Fitting an antibody Fv to a molybdopterin synthase sulfur carrier subunit

A surface that mixes exposed hydrophobic side chains with acidic loops and scattered positive charges asks a binder to cover the nonpolar parts while giving the polar groups suitable partners. That was the problem at this site on the molybdopterin synthase sulfur carrier subunit from an unclassified Spirochaetota bacterium. All structures here were predicted, and each outcome came from comparing modelled interfaces, with nothing measured.

Target sequence: MKITIKTFASLRDAAGFDEKEIIVPEGITIDEVVRRLSVSFEGLAARKGSLLYAVNEEYARPDTVLAEGDILAMFPPVSGG

Starting Fv: VH: EVQLVESGGGLVQPGGSLRLSCAASGYSILSDFVHWVRQAPGKGLEWVARVNPKKGTTSYNQKFKGRFTLSVDNSKNTAYLQMNSLRAEDTAVYYCARFMVFWWGQGTLVTVSS VL: DIQMTQSPSSLSASVGDRVTITCRSSQSDTDSNIRNFVHWYQQKPGKAPKLLIYTTTNLFSGVPSRFSGSGSGTDFTLTISSLQPEDFATYFCSQAYSSPYTFGQGTKVEIK

Modelled complex:
Amino acid sequence: MKITIKTFASLRDAAGFDEKEIIVPEGITIDEVVRRLSVSFEGLAARKGSLLYAVNEEYARPDTVLAEGDILAMFPPVSGG
Amino acid sequence: EVQLVESGGGLVQPGGSLRLSCAASGYSILSDFVHWVRQAPGKGLEWVARVNPKKGTTSYNQKFKGRFTLSVDNSKNTAYLQMNSLRAEDTAVYYCARFMVFWWGQGTLVTVSS
Amino acid sequence: DIQMTQSPSSLSASVGDRVTITCRSSQSDTDSNIRNFVHWYQQKPGKAPKLLIYTTTNLFSGVPSRFSGSGSGTDFTLTISSLQPEDFATYFCSQAYSSPYTFGQGTKVEIK
């Protein structure tokens, strides 16, 4: 299935892309997508344990299952807190 | 240059209908959810609805229950807000926006008055 | 629905002043994630709003560094460190954590 990844703030520089379409297995979770991307994008690997996610512009937990055409937005952690 | 341009506003009588357009340029309208936000004269901002342009799935503020319908025409790179059964309190500038309401068009004025 | 309440509704300040605007959410979400979807907008008369800060603290592209955001729990703050003449405007907070997305009532900043 095809999904779109969007990166924001400092994560754009770390990942090396703003937006990317990728093909992934059906039923994949956010965790697994990030793990796969981390193999190809080293800056993302360094940050993956602290990222924030939105799926289709709503907050999503790492164990959220993705579907065809979903947009996964990834943000660096909010400082403080 | 990436832009969103609204059109289709105007004067309409209560009970009437209008269709607003949100024309995207510089990017594909399929790339982001499209949102509509309105602002009555001198008032705050009110989120109306959004559409996933790839799936056609929509989410509405329940305040507009069944009166407003979003759609997308990819061949024209344009989203639409169909507004029916308009009331005086629907008088506002209507903005389209994309991706979590990060980028905004300039708005189109809808005036509902007899 | 999550309500966003801003204060003050208006303020007057001089060029060079530090200005602080607050926004409170009606729900303390149980997982502390609402702050990840709090945004701040500036609107000048006759213009569309424009994004200043997203996810509570992140400065949007092209926004001057005198703008900053902070907050956690239910309380969020926009700060202008040294007010400039072009900063007179109305400022809105928003939440995009859950539908319907909601905005604060606005804070009008007037320059003396």

Numbering is sequential along each chain, and antibody residues are marked VH or VL. In the starting model, VH faced target K6, F8, the N56–E58 loop and E68–D70, while VL covered target A9, L52, A54, Y59 and F75. This design served as the first lead.

1. VL T57→H/S99→H left the modelled interface about as good as before. In CDR-L2, VL H57 turned a marginal contact into packing and a backbone hydrogen bond with target V78. In CDR-L3, VL H99 gave up serine's hydrogen bond to target E58. Gain and loss may have cancelled, and the starting design remained the lead.

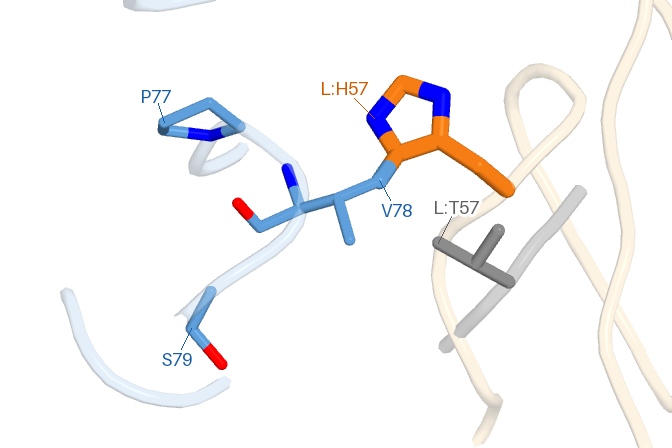
VL T57→H beside target P77, V78 and S79, with the old side chain gray, the new one orange and target residues blue. In every panel, a dashed line is a polar contact in that particular model; some don't hold up in repeat predictions, and the text doesn't count them.

2. VL D31→N/I34→A was favored by the calculation and became the current lead. Neither CDR-L1 position had held a steady contact, but both now rested against target Y59. VL N33 lost its hydrogen bond to that tyrosine and reached target L52. The smaller alanine may have let the loop settle around the ring, although this pair could not separate the two changes.

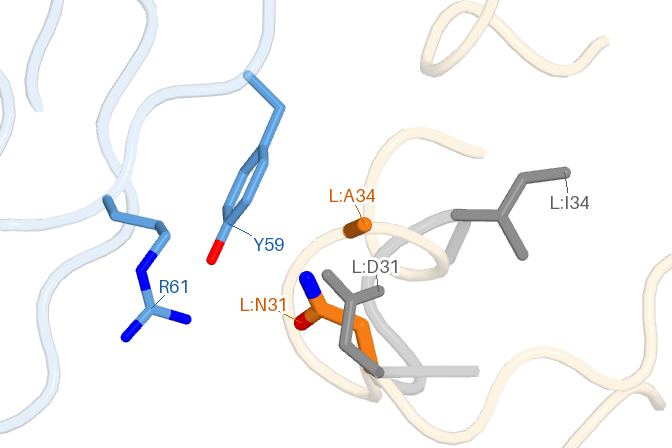
VL D31→N/I34→A with target Y59 and R61.

3. With VH F33→L/VL A34→L/VL N58→Y, the modelled interface deteriorated. VH L33 preserved the contacts with target N56 and E57, and VL Y58 added target P76 to its contact with A9. VL L34, however, lost target Y59. Like the original isoleucine, leucine may have been too bulky there. The candidate was dropped.

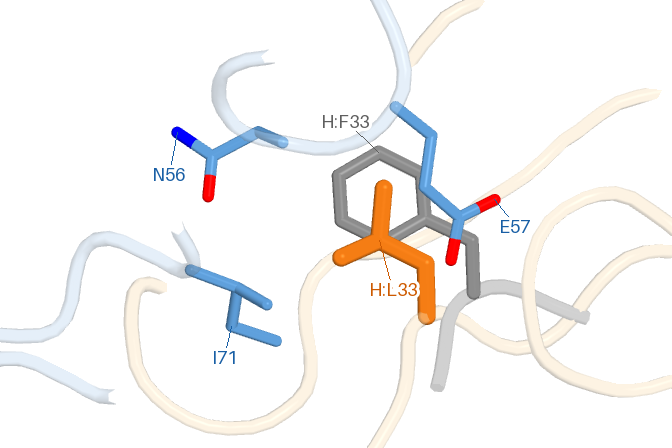
VH F33→L with target N56, E57 and I71.

4. VL N31→D had a positive predicted effect and was carried forward. The restored aspartate still lay against target Y59, but also hydrogen-bonded to it and formed a salt bridge with target R61, which neutral asparagine cannot do. The new lead differed from the start only by VL I34→A, so the alanine apparently allowed a previously idle aspartate to reach its partners.

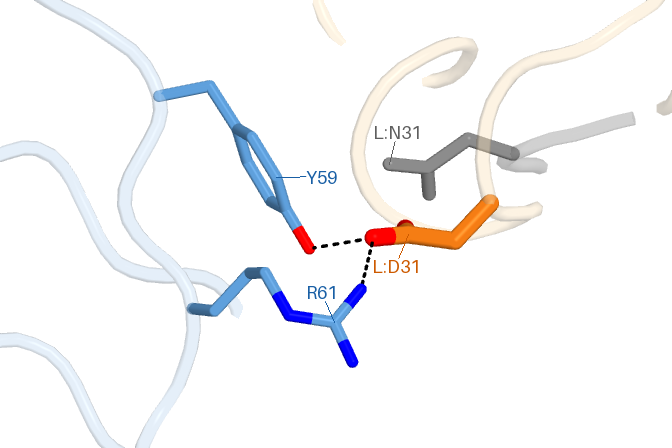
VL N31→D with target Y59 and R61.

5. The calculation disfavored VH F102→I/VL T57→V/VL Y101→E, and the lead stood. VL V57 settled against target V78, but VH I102 lost the aromatic contact with target F8. VL E101 lost tyrosine's hydrogen bond to the backbone of target E57 and brought negative charge near an acidic loop. Either ring's removal could have contributed.

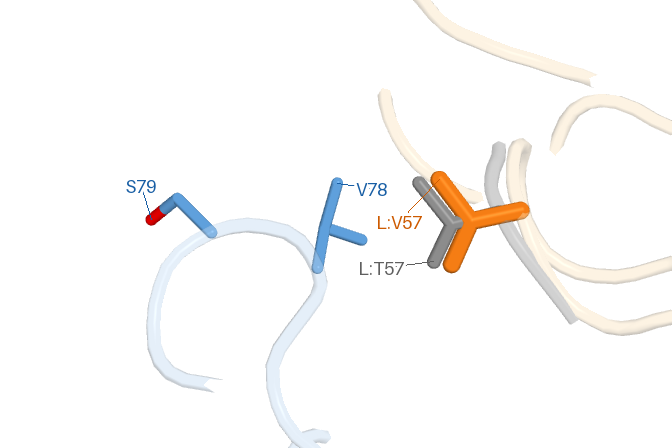
VL T57→V with target V78 and S79.

6. VL D31→Y/A34→S/N58→Y had a strongly negative predicted effect and was discarded. VL Y31 held neither target Y59 nor R61, and nearby VL N33 slipped off target L52 and Y59. VL S34 kept its contact, while VL Y58 traded target A9 for V78 and a backbone hydrogen bond to P76. Losing the aspartate's polar network was a plausible cause, though not an isolated one.

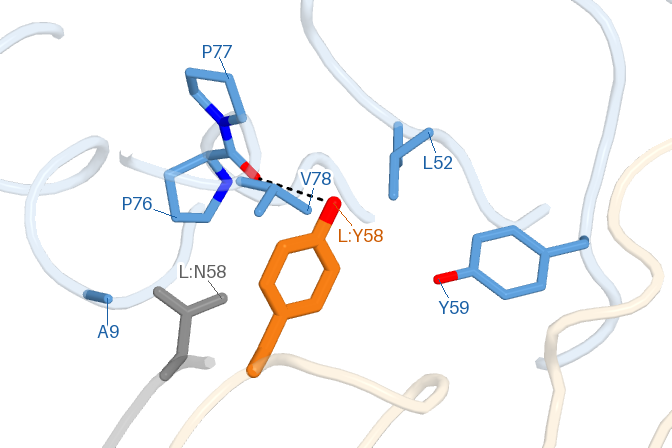
VL N58→Y among target A9, L52, Y59, P76, P77 and V78.

7. VL Y101→W made no appreciable difference to the prediction and was not kept. Tryptophan leaned against target E57 in place of tyrosine's hydrogen bond to its backbone, and VH M100 gained target F75. That bond therefore seemed dispensable when another large ring filled the position.

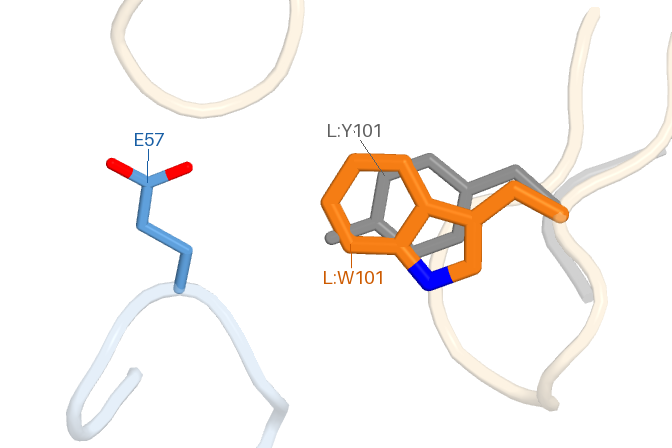
VL Y101→W beside target E57.

8. The modelled interface deteriorated with VH F33→H/VL T55→Y/VL S99→Y, leaving the lead in place. VH H33 and VL Y55 retained their predecessors' partners. VL Y99 made new hydrogen bonds with target N56 and E58, but VH R50 lost its salt bridge to E58. The tyrosine may have displaced a more valuable charge pair.

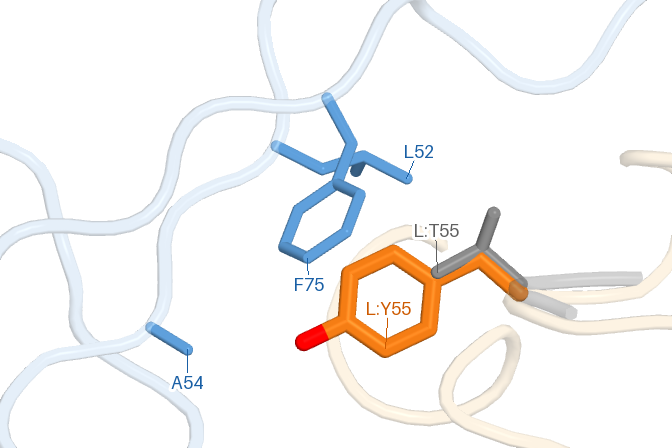
VL T55→Y with target L52, A54 and F75.

9. VH D32→E/VL N36→D was disfavored and set aside. VH E32 kept the salt bridge to target K6 while avoiding the aspartate's close approach to target E57, and VL D36 still touched target V78. These contacts did not explain the decline, though a charge beside a nonpolar valine may have been costly to desolvate.

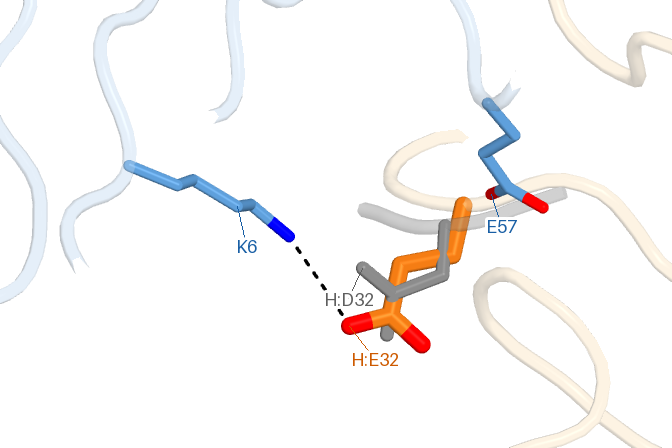
VH D32→E with target K6 and E57.

10. For VL D31→V/N36→Q/T56→V, the predicted effect was negative, so the lead was retained. VL Q36 added target L52 and a backbone hydrogen bond to target V78, which VL V56 still touched. VL V31 stayed against target Y59 but could supply neither the hydrogen bond nor the salt bridge to R61, again suggesting that this position needed its carboxylate.

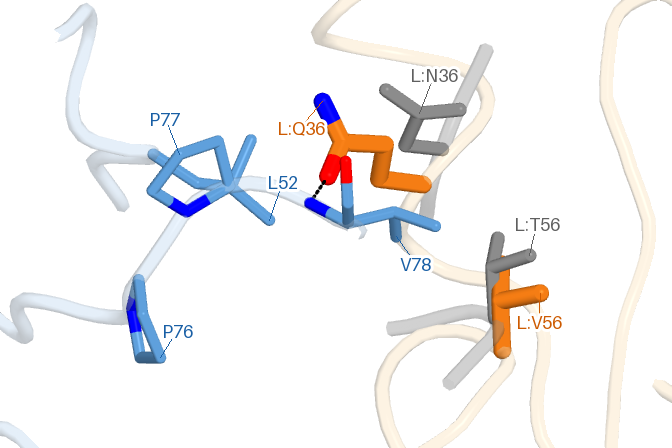
VL N36→Q/T56→V with target L52, P76, P77 and V78.

11. VL N33→G/T57→R/Y97→W came out level with the current lead and did not replace it. VL R57 hydrogen-bonded to the backbone of target V78 and reached G81. Glycine only grazed target L52 and Y59, and VL W97 lost an already faint contact with Y59. Extra reach along the target's tail may have offset the thinner cover.

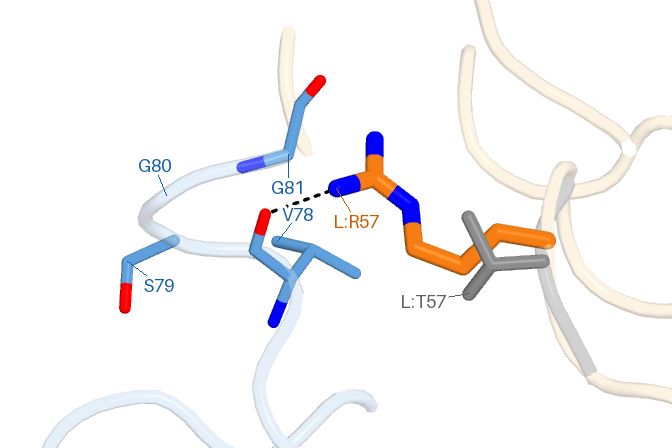
VL T57→R along target V78, S79, G80 and G81.

12. VL F37→Q made the modelled interface deteriorate and was rejected. This CDR-L1 phenylalanine had spanned target L52, A54, Y59 and F75, whereas glutamine reached only Y59. VL D31 and N33 also came away from that tyrosine. The nonpolar ring thus appeared both to fill the hydrophobic patch and to support its own loop.

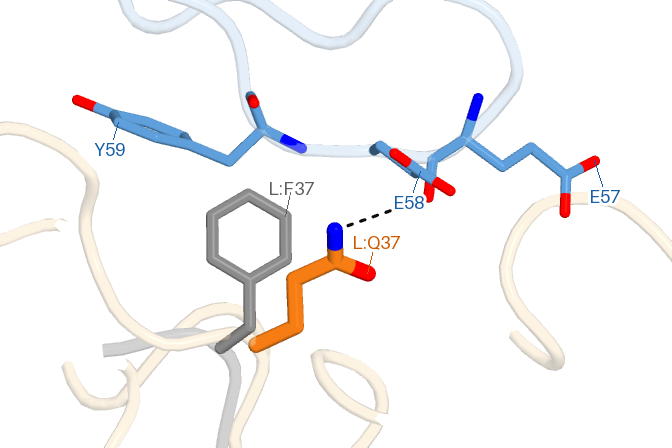
VL F37→Q with target E57, E58 and Y59, the old binder laid onto the new pose.

13. The calculation was indifferent to VH F33→L/VL A34→S, and the lead stayed. VH L33 kept target N56 and E57, including a hydrogen bond through its own backbone, which requires no particular side chain. VL S34 remained against target Y59, consistent with a preference for small residues there.

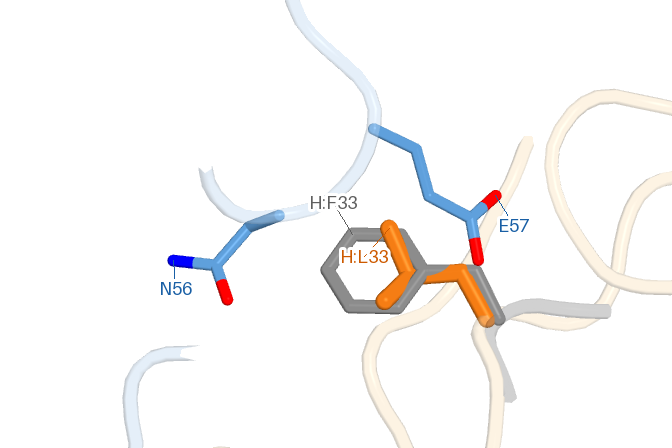
VH F33→L with target N56 and E57.

14. VH D32→Y/F99→I had a negative predicted effect and went no further. VH Y32 touched target K6 but could not form a salt bridge. In CDR-H3, VH I99 lost all of phenylalanine's contacts with target K6, F8, E57 and A73, probably for lack of reach. A charge pair and an aromatic contact vanished together, so their shares remained unknown.

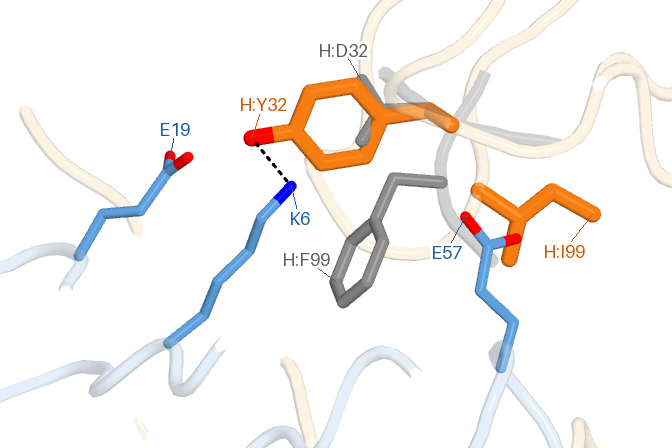
VH D32→Y/F99→I with target K6, E19 and E57, the old binder laid onto the new pose.

15. VH M100→V/VL N36→S/VL F37→Y was heavily disfavored and not adopted. The shorter VH V100 held target E57 but lost A54, while VL S36 added target L52. VL Y37 hydrogen-bonded to the backbone of target Y53 but left A54 and F75. Satisfying its hydroxyl may have pulled the ring away from the hydrophobic patch just as the methionine's cover was removed.

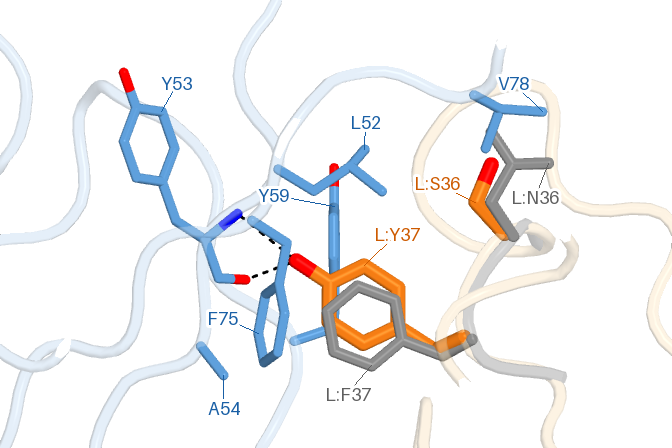
VL N36→S/F37→Y with target L52, Y53, A54, Y59, F75 and V78.

16. With VH F33→L/VL T57→S/VL Y101→W, the modelled interface improved, giving a new lead. VH L33 preserved its contacts, VL S57 only brushed target V78 and S79, and VL W101 lightly touched target E57 without tyrosine's hydrogen bond. VH M100 gained target F75, but it had also done so in the neutral candidate 7. The contacts did not explain the gain, and no single change could be credited.

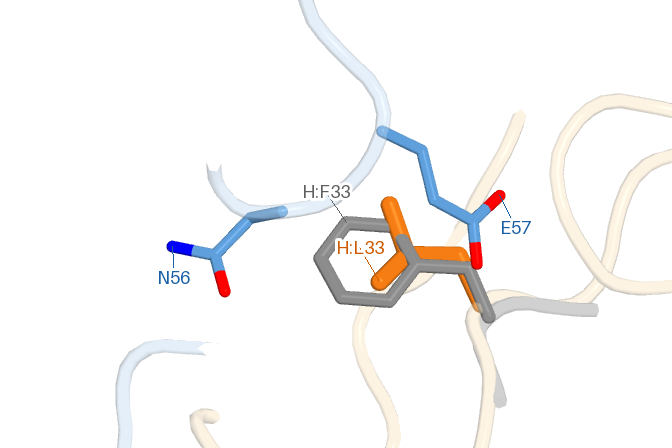
VH F33→L with target N56 and E57.

17. VH N52→T caused a large deterioration of the modelled interface and was dropped. This CDR-H2 asparagine had only grazed target N56. Threonine made no steady contact, and VL N58 lost target A9. Such small losses hardly accounted for the result; the branched side chain may have disturbed the loop's shape.

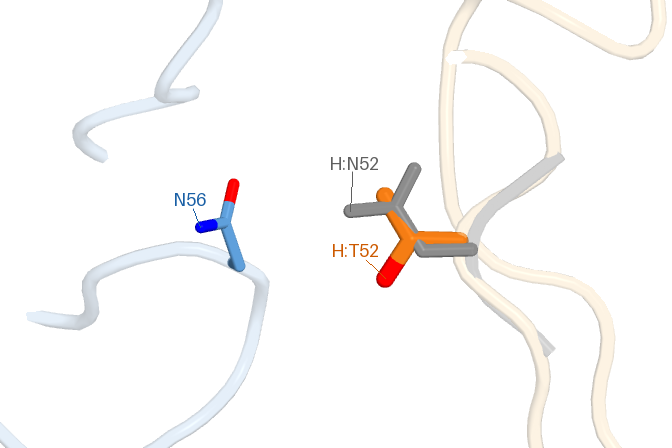
VH N52→T near target N56.

18. VL S99→T was neutral in the calculation, and the lead was unchanged. Threonine just reached target E58, where serine had no steady contact in this lead. Elsewhere, VH K54 gained target G69 and VH M100 lost A54, with no evident net benefit.

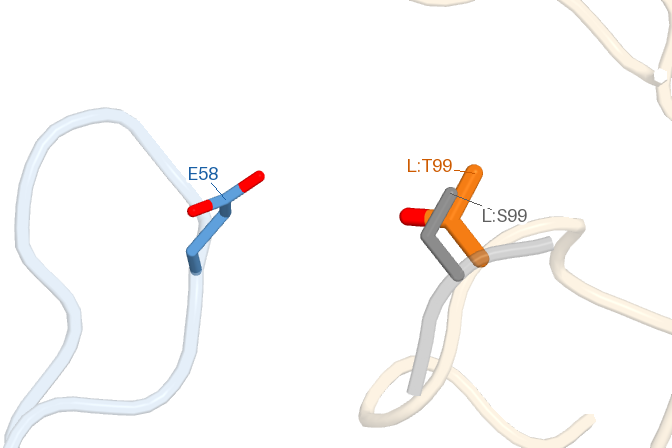
VL S99→T beside target E58.

The best design was candidate 16, carrying VH F33→L and VL I34→A/T57→S/Y101→W. The calculation favored it by a wide margin over the start, although its predicted interface was only moderately confident.

Final Fv: VH: EVQLVESGGGLVQPGGSLRLSCAASGYSILSDLVHWVRQAPGKGLEWVARVNPKKGTTSYNQKFKGRFTLSVDNSKNTAYLQMNSLRAEDTAVYYCARFMVFWWGQGTLVTVSS VL: DIQMTQSPSSLSASVGDRVTITCRSSQSDTDSNARNFVHWYQQKPGKAPKLLIYTTSNLFSGVPSRFSGSGSGTDFTLTISSLQPEDFATYFCSQAYSSPWTFGQGTKVEIK

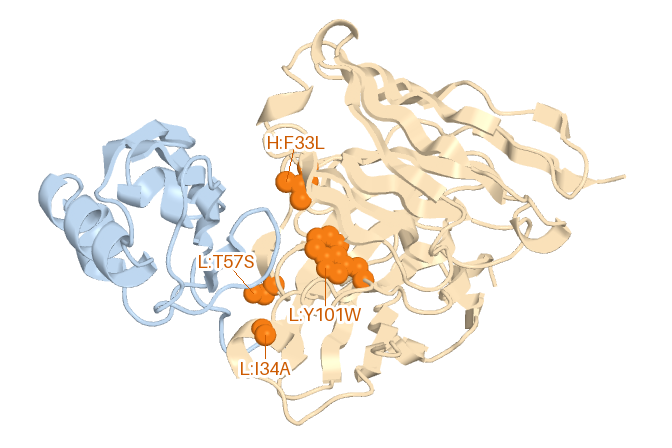
The final complex, with the target pale blue, the binder pale orange and side chains that differ from the start as orange spheres.

For this target, the predictions favor nonpolar cover at the centre and matched charges around it. The clearest preferences are for phenylalanine at VL 37, over target L52, A54, Y59 and F75, and a small residue at VL 34 that appears to let VL D31 engage target Y59 and R61. Asparagine is also preferred to threonine at VH 52, despite its slight contact.

Combined changes more tentatively support keeping VH F99 and F102 against target F8, the long VH M100 over target A54 and F75, and the salt bridges from VH D32 to target K6 and VH R50 to target E58. VL 101 accepts either tyrosine or tryptophan, while VH 33 and VL 57 seem fairly tolerant. The predictions argue against polar groups at VL 37, bulk at VL 34, removing the charge at VL 31, and adding hydrogen bonds at the expense of an established salt bridge or hydrophobic contact.